The target is bacterial ribosome-binding factor A.

Target sequence: MKHKRSDKVAETIHTTISTILSRGLNDPRIGFVTITGVEVTDDLHLARIFFTVIGDEAAKKSSEAGLNSAARFIRHELGKVLKMRYTPDILFKYDHSQEYGQRIDDLLREVGTGNDGNDSEDR

Starting minibinder sequence: SEDEEIEELRERFERVMEFLMKKASSREQRLLRLAEKQFNAAYEQALESGDKELLIRILKNPIRGLERFKKELEQ

The predicted pose of the binder on its target:
């Protein structure tokens, strides 16, 4: 099984950003945010960082705005960890998949990805 | 003291999380569990470091958002 360099970078970004966010950013627009995934482009120049937040549409909007306004600071902190020639630009995007039928997505993922994980011991 | 502040913040976090788990929708409960897992990982790491100022910061951050959500549900 091959690991792309972008996947390894994404794993490091996920861990690092989760740590940065848990310590808190001094921005009242940002609610209780959870990072659900990171995707890095193959050229390593952009990282899309998917998140959820507890609350309503106002909380989602304000959190997305606050996170993206802090993106330069967060990218600078990432640079200290990644030690790459160019640290990826970052963009926070709300993870809409958590809002509509997460159970349905889980069922479809189990069926589509492999029979091995099905453990149909539930007879 | 810092130890007293940490205990108070933990109790607030646990109390608000318990309230939300009882009142929130199934979807919201799933989101809360994801958030709690990420919080627990950060909290355990900070606990191992012995950095009490960091523990206080990690606790305060989610409480603001969780208590705001609780207040909205009570109205």
């Amino acid at each position: 099984m091959k690991h792309k360099r972008s996947d390894k970078v994404a794993e490091t970004i996920h861990t690092t950003i989760s740590t940065i966010l848990s310590r808190g950013l001094n921005d009242p627009r940002i609610g209780f945010v959870t990072i659900t995934g990171v995707e890095v482009t193959d050229d390593l120049h952009l990282a899309r960082i998917f998140f959820t937040v507890i609350g309503d549409e106002a909380a989602k909007k304000s959190s997305e705005a606050g996170l993206n306004s802090a993106a330069r600071f967060i990218r600078h902190e990432l640079g200290k960890v990644l030690k790459m020639r160019y640290t990826p630009d970052i963009l926070f995007k709300y993870d809409h998949s958590q809002e509509y039928g997460q159970r349905i997505d889980d069922l479809l993922r189990e069926v589509g990805t492999g029979n091995d994980g099905n453990d149909s011991e539930d007879r | 003291s810092e130890d007293e502040e940490i205990e108070e913040l933990r109790e607030r976090f646990e109390r608000v999380m318990e309230f939300l788990m009882k009142k929130a929708s199934s979807r919201e409960q799933r989101l809360l569990r994801l958030a709690e897992k990420q919080f627990n990982a950060a909290y355990e790491q900070a606990l191992e470091s012995g950095d009490k100022e960091l523990l206080i910061r990690i606790l305060k951050n989610p409480i603001r958002g969780l208590e705001r959500f609780k207040k909205e549900l009570e109205q």

All structures and binding effects described here are predicted rather than measured, and may be mistaken.

When the binder mutation A35->G is modeled, the complex is stabilized. The alanine, in helix 2, rests against target F32, whereas glycine only grazes F32 and T34. The binder shifts, bringing its L32 against target F32 and its L34 against target T34, although its Q38 loses hydrogen bonds to target S18 and V33. Removing the methyl group may let the helix settle more comfortably. G35 is carried forward.

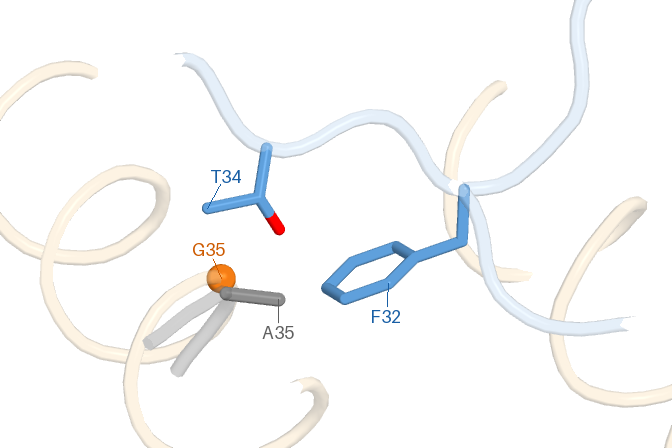
A35->G beside target F32 and T34, with the old side chain in gray, the new residue in orange and target residues in blue. Here and below, any dashes link polar atoms that lie close in one sampled model; some don't hold up in repeat predictions, and the text doesn't count them.

With F13->V, S25->K and G35->M, affinity probably sinks below that of the best design so far. No reliable bound arrangement emerges, so contacts cannot explain the loss. Methionine may crowd the spot where glycine lies close to target F32 and T34, but the other mutations could also contribute.

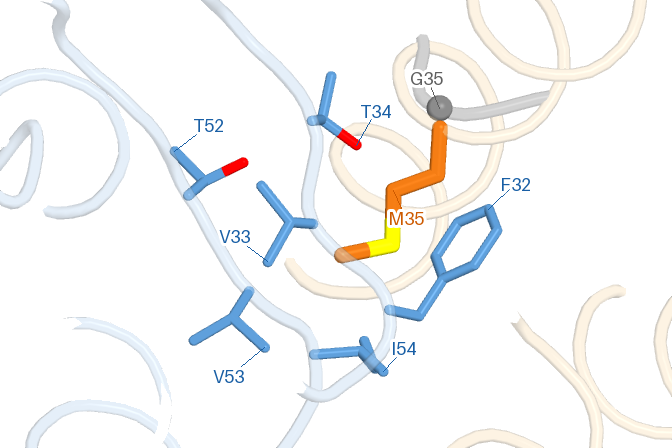
G35->M laid onto the earlier pose, near target F32, T34 and I54.

Once R27->N, A42->V and E48->G are in helix 2, affinity is expected to be higher. Binder R27 only brushes target Q98 and E99, while asparagine hydrogen-bonds to the Q98 backbone and meets G101. Valine extends the contact at position 42 from target S18 to T19, plausibly filling space that alanine leaves open. Position 48 has no lasting contact either way. The credit cannot be divided, and all three are kept.

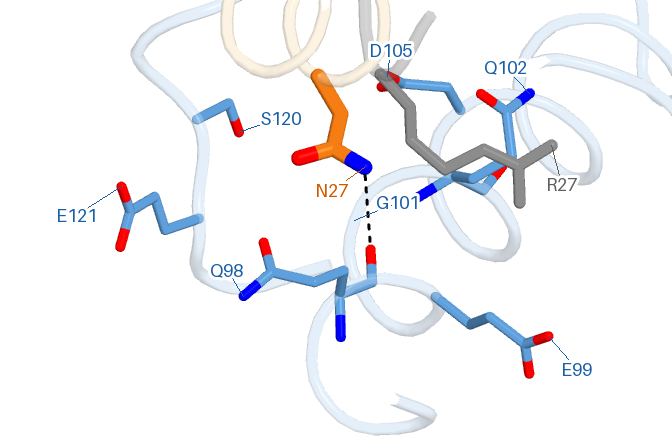
R27->N with target Q98, E99, G101 and Q102.

In a word, the prediction for E36->K, V42->A, L54->A and R57->Q together is worse. Both alanines withdraw nonpolar surface, from target S18 and T19 at binder position 42 and from target R23 at position 54. Positions 36 and 57 remain marginal. Looser packing is a reasonable explanation, and the set is dropped.

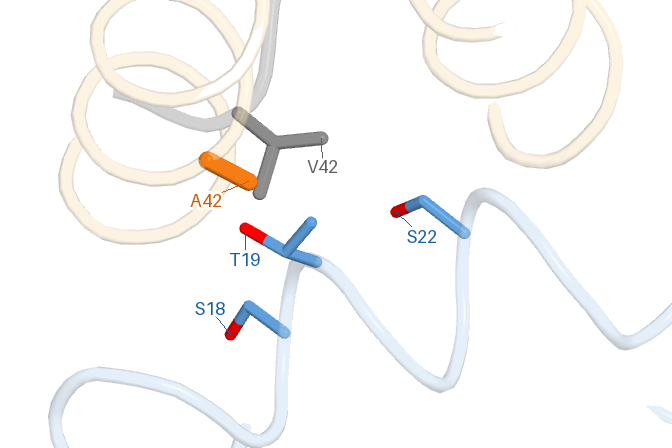
V42->A facing target S18, T19 and S22.

Modeling L31->Y, E36->M and G65->A strongly destabilizes the complex. The tyrosine adds contacts with target T52 and I54 and bonds to the backbone of Q98 and E99, while the alanine meets target G31 and F32 and the methionine stays peripheral. However, binder S25 and N27 lose their hold on target Q98, G101 and Q102. The larger ring may gain its contacts at its neighbors' expense.

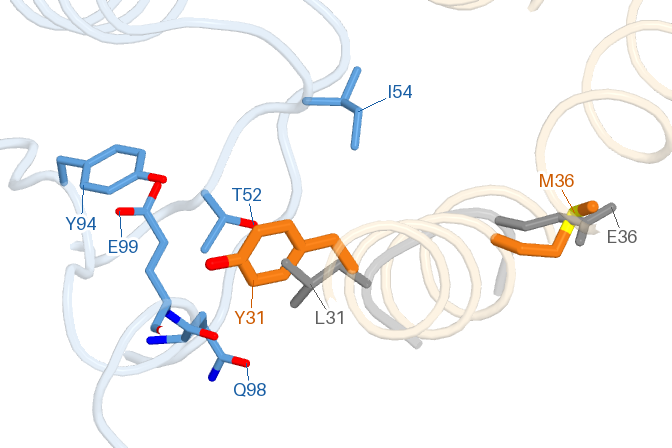
L31->Y and E36->M, with target T52, I54, Q98 and E99.

The variant with L54->F, L66->F and F69->Y probably falls far below the best design so far in affinity. The original helix 3 residues lie against target R23, F32 and I54, respectively. Each replacement is larger, which suggests crowding, but the variant cannot be placed reliably enough to tell.

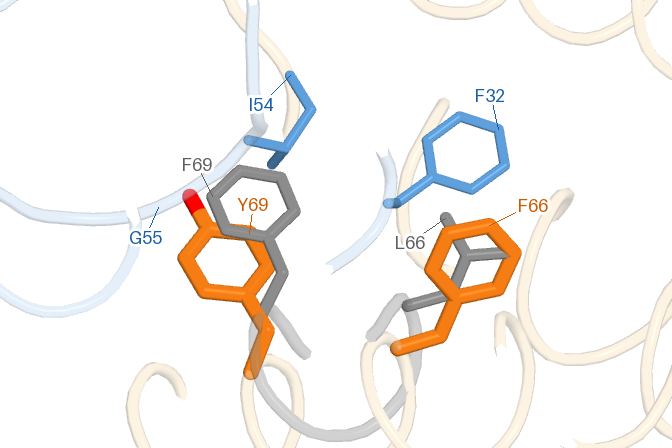
F69->Y and L66->F laid onto the earlier pose, near target F32, I54 and G55.

With F19->Y, R30->Y, R57->Q and G65->N in the sequence, predicted affinity is higher. Binder Y30 keeps a hydrogen bond to target Q98 and lays its ring along Q98, G101, Q102 and D105. In helix 3, N65 turns a faint contact into a close fit against target G31 and F32, with a hydrogen bond to the G31 backbone. Binder Q57 settles against target R23, and Y19 stays off the interface. A salt bridge also forms between binder R33 and target D105. All four mutations are retained.

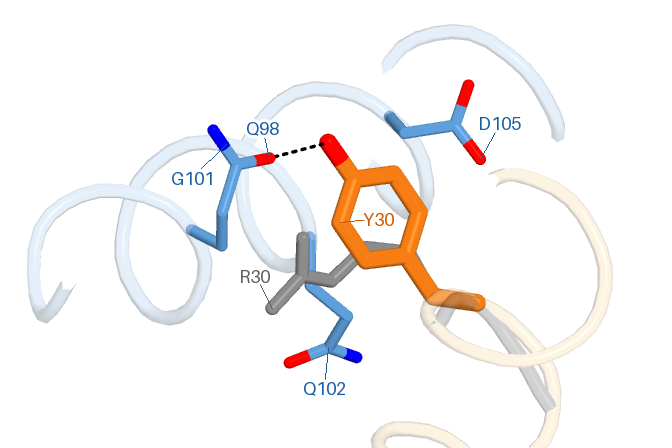
R30->Y with target Q98, G101, Q102 and D105, the old binder laid onto the new pose.

The computed verdict on K37->R, V42->A, Q45->E and N65->G is much worse. Glycine gives up the bond to target G31, and alanine retreats from target S18 and S22. The binder shifts, and its Y30 loses target Q98 and G101. Position 37 makes no lasting contact, and a new hydrogen bond from binder E45 to target T19 apparently cannot compensate.

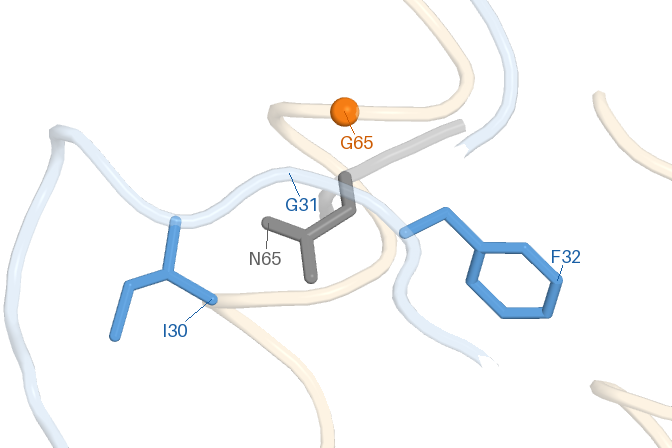
N65->G beside target I30, G31 and F32.

When E2->K is modeled, the stability of the complex is essentially unaffected. Neither side chain at this helix 1 position engages the target. The salt bridge from binder R33 to target D105 disappears, which suggests that it contributes little. E2 stays.

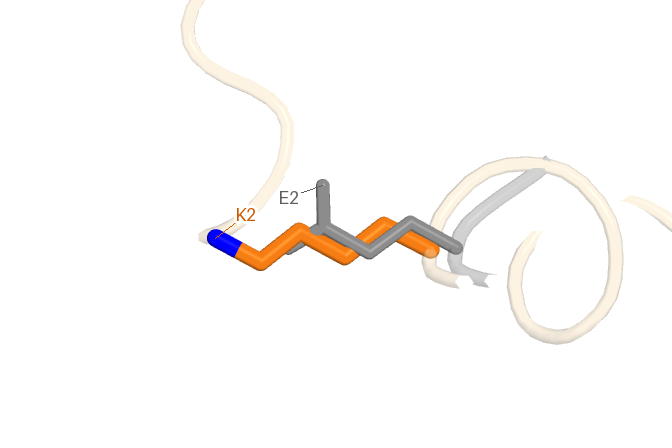
E2->K, with no target residue near enough to draw.

The L31->M variant's affinity probably drops below that of the best design so far. Leucine sits against target T52 and I54; methionine keeps T52 but exchanges I54 for Q98, and binder Y30 loses target G101. A compact, branched side chain seems to suit this largely nonpolar patch better than a longer one, consistent with the earlier tyrosine variant.

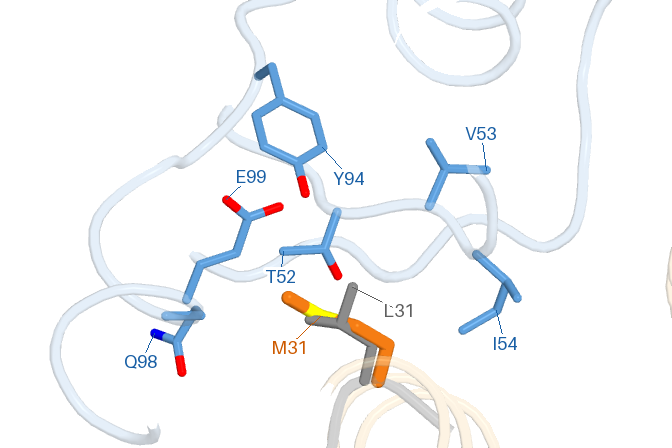
L31->M among target T52, I54, Y94 and Q98.

Once Y30->R, L55->A, Q57->K and N65->S are introduced, affinity is expected to be much lower. Arginine still bonds to target Q98 but lacks the ring's broad contact, and lysine loosens from target R23. Serine retains target F32 but loses the G31 backbone bond, perhaps because it is too short. Binder L55 has no lasting target contact, so shortening it might act through the binder's fold.

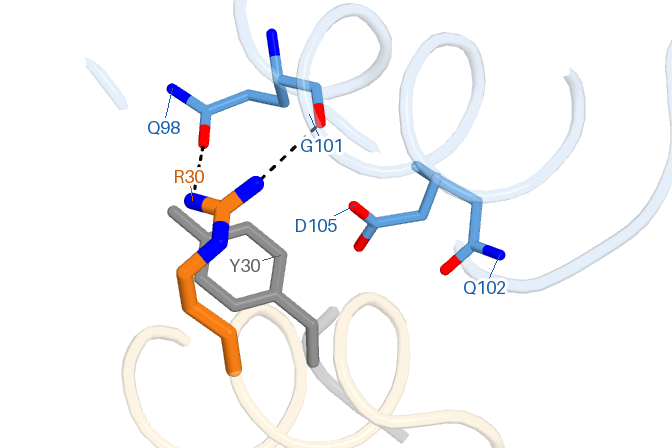
Y30->R within the combined variant, near target Q98, G101, Q102 and D105.

Taken alone, Y30->R is predicted to be neutral. Arginine bonds to the backbone of target Q98, and binder L31 gains contact with that residue, possibly offsetting the lost ring. The preceding loss therefore probably involves the other mutations, and the earlier gain that came with tyrosine need not have been its doing. Y30 remains.

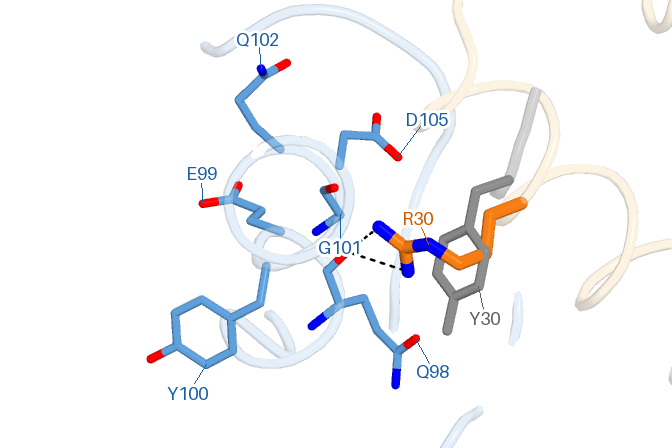
Y30->R alone, near target Q98, G101, Q102 and D105.

Modeling Q45->E, L54->A and P62->A stabilizes the complex. The contacts do not readily explain this: the alanines loosen contact with target R23 and F32, respectively, and the glutamate only skims target T15 and T19. Binder Q38 does regain its bond to the target V33 backbone, and replacing proline may relax helix 3. All three are kept. Q45->E and L54->A each appeared earlier in a losing set with V42->A, which casts suspicion on removing the valine.

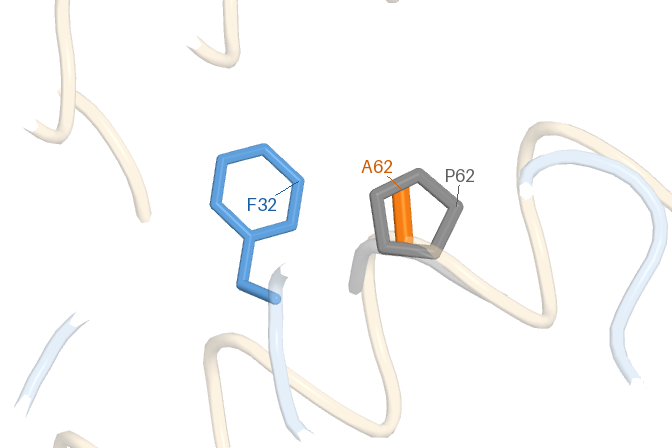
P62->A beside target F32.

With Y30->N, G35->R and N61->L, affinity probably sinks far below that of the best design so far. The original residues all form hydrogen bonds: Y30 to target Q98, the G35 backbone to target T34, and N61 to the backbone of target L21 and S22. The variant yields no dependable complex, so lost bonds and crowding by arginine remain conjectures.

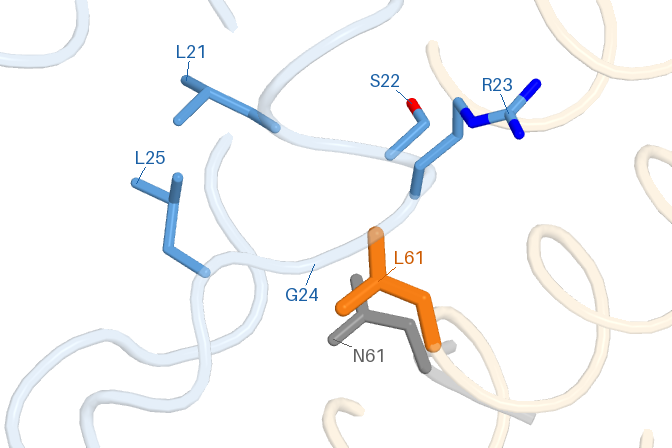
N61->L laid onto the earlier pose, beside target L21 through L25.

Once D51->W is in the sequence, predicted affinity is about unchanged. This binder loop position goes from grazing target R23 to leaning against it, and binder F69 gains target G55. Meanwhile, binder Y30 and N61 lose packing with target Q102 and S22, respectively. The changes may cancel, and D51 is kept.

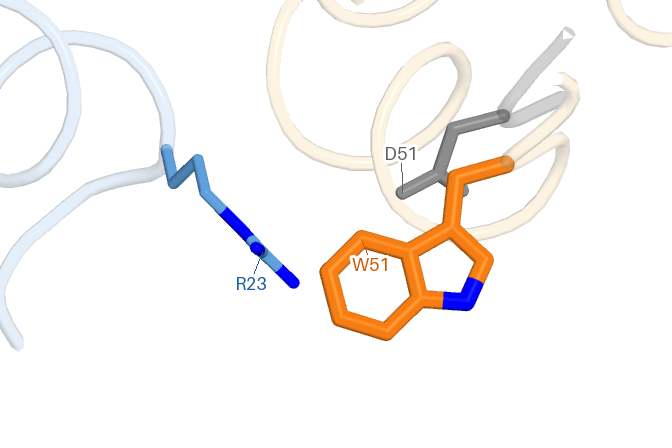
D51->W beside target R23.

For N61->L alone, the prediction in a word is worse. Asparagine bonds to the backbone of target L21 and S22 and fits along S22, R23 and G24, whereas leucine retains only contact with S22. Binder R68 also loses its bond to the target I30 backbone. Backbone groups exposed at the end of a target helix likely need a polar partner, which leucine cannot supply despite its similar size.

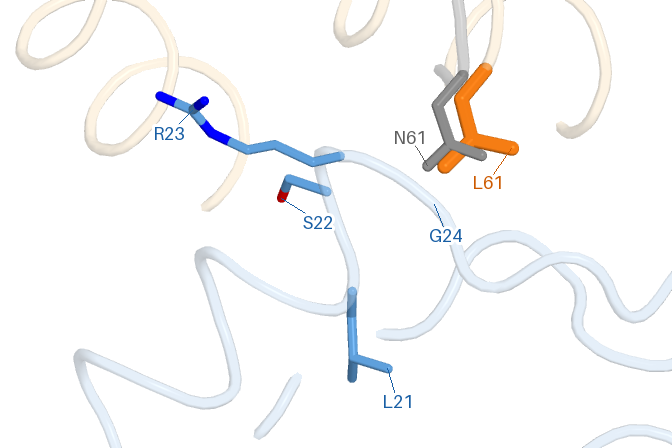
N61->L with target L21, S22, R23 and G24.

When G35->M, N61->V, L66->W and F69->T are modeled, the complex is greatly destabilized. Methionine reaches target F32, V53 and I54, but the backbone bond to T34 is gone. Valine preserves the packing of binder N61 without its hydrogen bonds. Tryptophan and threonine still meet target F32 and I54, respectively, while binder L32 and I58 lose target F32 and S22. Added nonpolar bulk appears a poor substitute for the original fit.

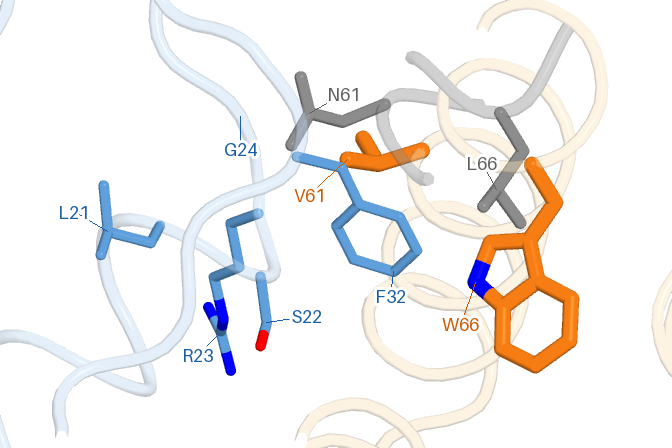
N61->V and L66->W, with target L21 through G24 and F32.

The Q38->Y variant's affinity probably falls far below that of the best design so far. From helix 2, glutamine hydrogen-bonds to target S18 and the backbone of V33 and I35. Tyrosine keeps only contact with target T34, and binder L31, L32 and G35 lose interactions too. A slim amide that both donates and accepts hydrogen bonds seems suited to this site, whereas a rigid ring may pry the helix away.

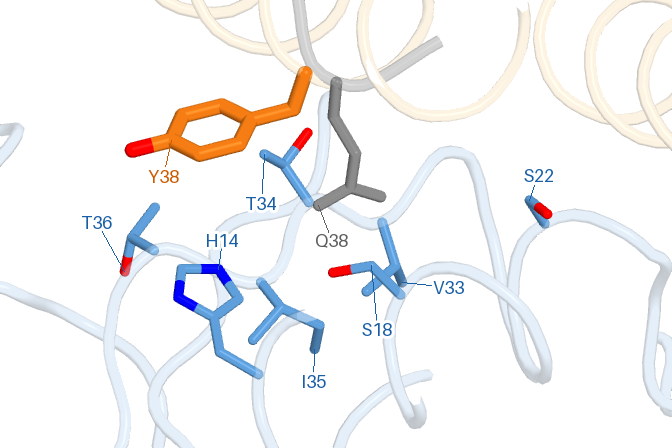
Q38->Y among target S18, V33, T34 and I35.

With Y30->H, G35->Y, V42->L and N65->F in place, affinity is expected to be much lower. Histidine keeps a bond to target Q98 but loses the packing, and leucine holds target S18 and T19 but not S22. The new rings at binder positions 35 and 65 both meet target F32, yet the hydrogen bonds to T34 and G31 vanish, as do those from binder Q38 and R68 to target V33 and I30. Bulk again seems to displace polar contacts, though no single mutation can be blamed.

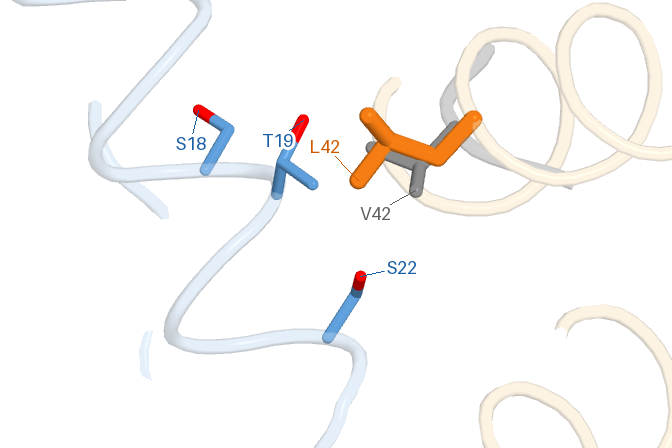
V42->L facing target S18, T19 and S22.

The best design overall comes from the step that introduces Q45->E, L54->A and P62->A. It also carries F19->Y, R27->N, R30->Y, A35->G, A42->V, E48->G, R57->Q and G65->N. Its interface is modeled with confidence, and it is predicted to bind far better than the start.

Final sequence: SEDEEIEELRERFERVMEYLMKKASSNEQYLLRLGEKQFNAVYEEALGSGDKEALIQILKNAIRNLERFKKELEQ

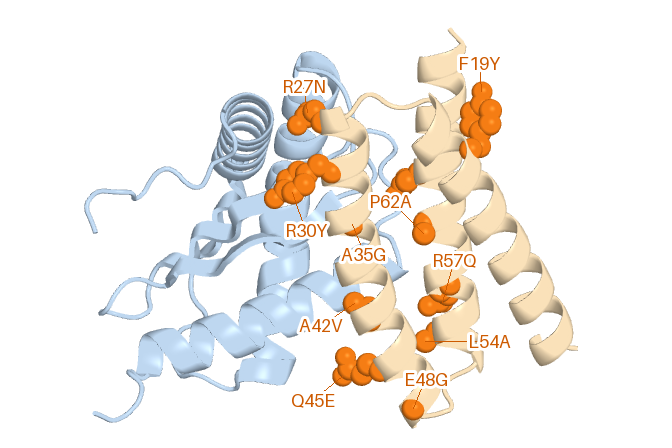
The final complex, with the target in pale blue, the binder in pale orange and side chains that differ from the start as orange spheres.

The predictions favor a binder whose helices 2 and 3 offer amide side chains to the target's backbone: Q38 to target V33 and I35, N61 to target L21 and S22, and N65 to target G31. Single mutations support Q38 and N61, while the case for N65 rests on combined changes. They also favor glycine at binder position 35, close to target T34, and leucine at 31, against target T52 and I54. Binder L32, L66 and F69 provide nonpolar cover for target F32 and I54, and binder V42 and I58 lie along the target helix from S18 to R23, although their separate contributions are untested. Binder position 30 accepts either tyrosine or arginine beside target Q98. The predictions disfavor exchanging the amides for nonpolar or aromatic groups and, less certainly, adding bulk at 35 or 66 or trimming V42. Extra contact appears to be of little value when it costs hydrogen bonds to the target's backbone.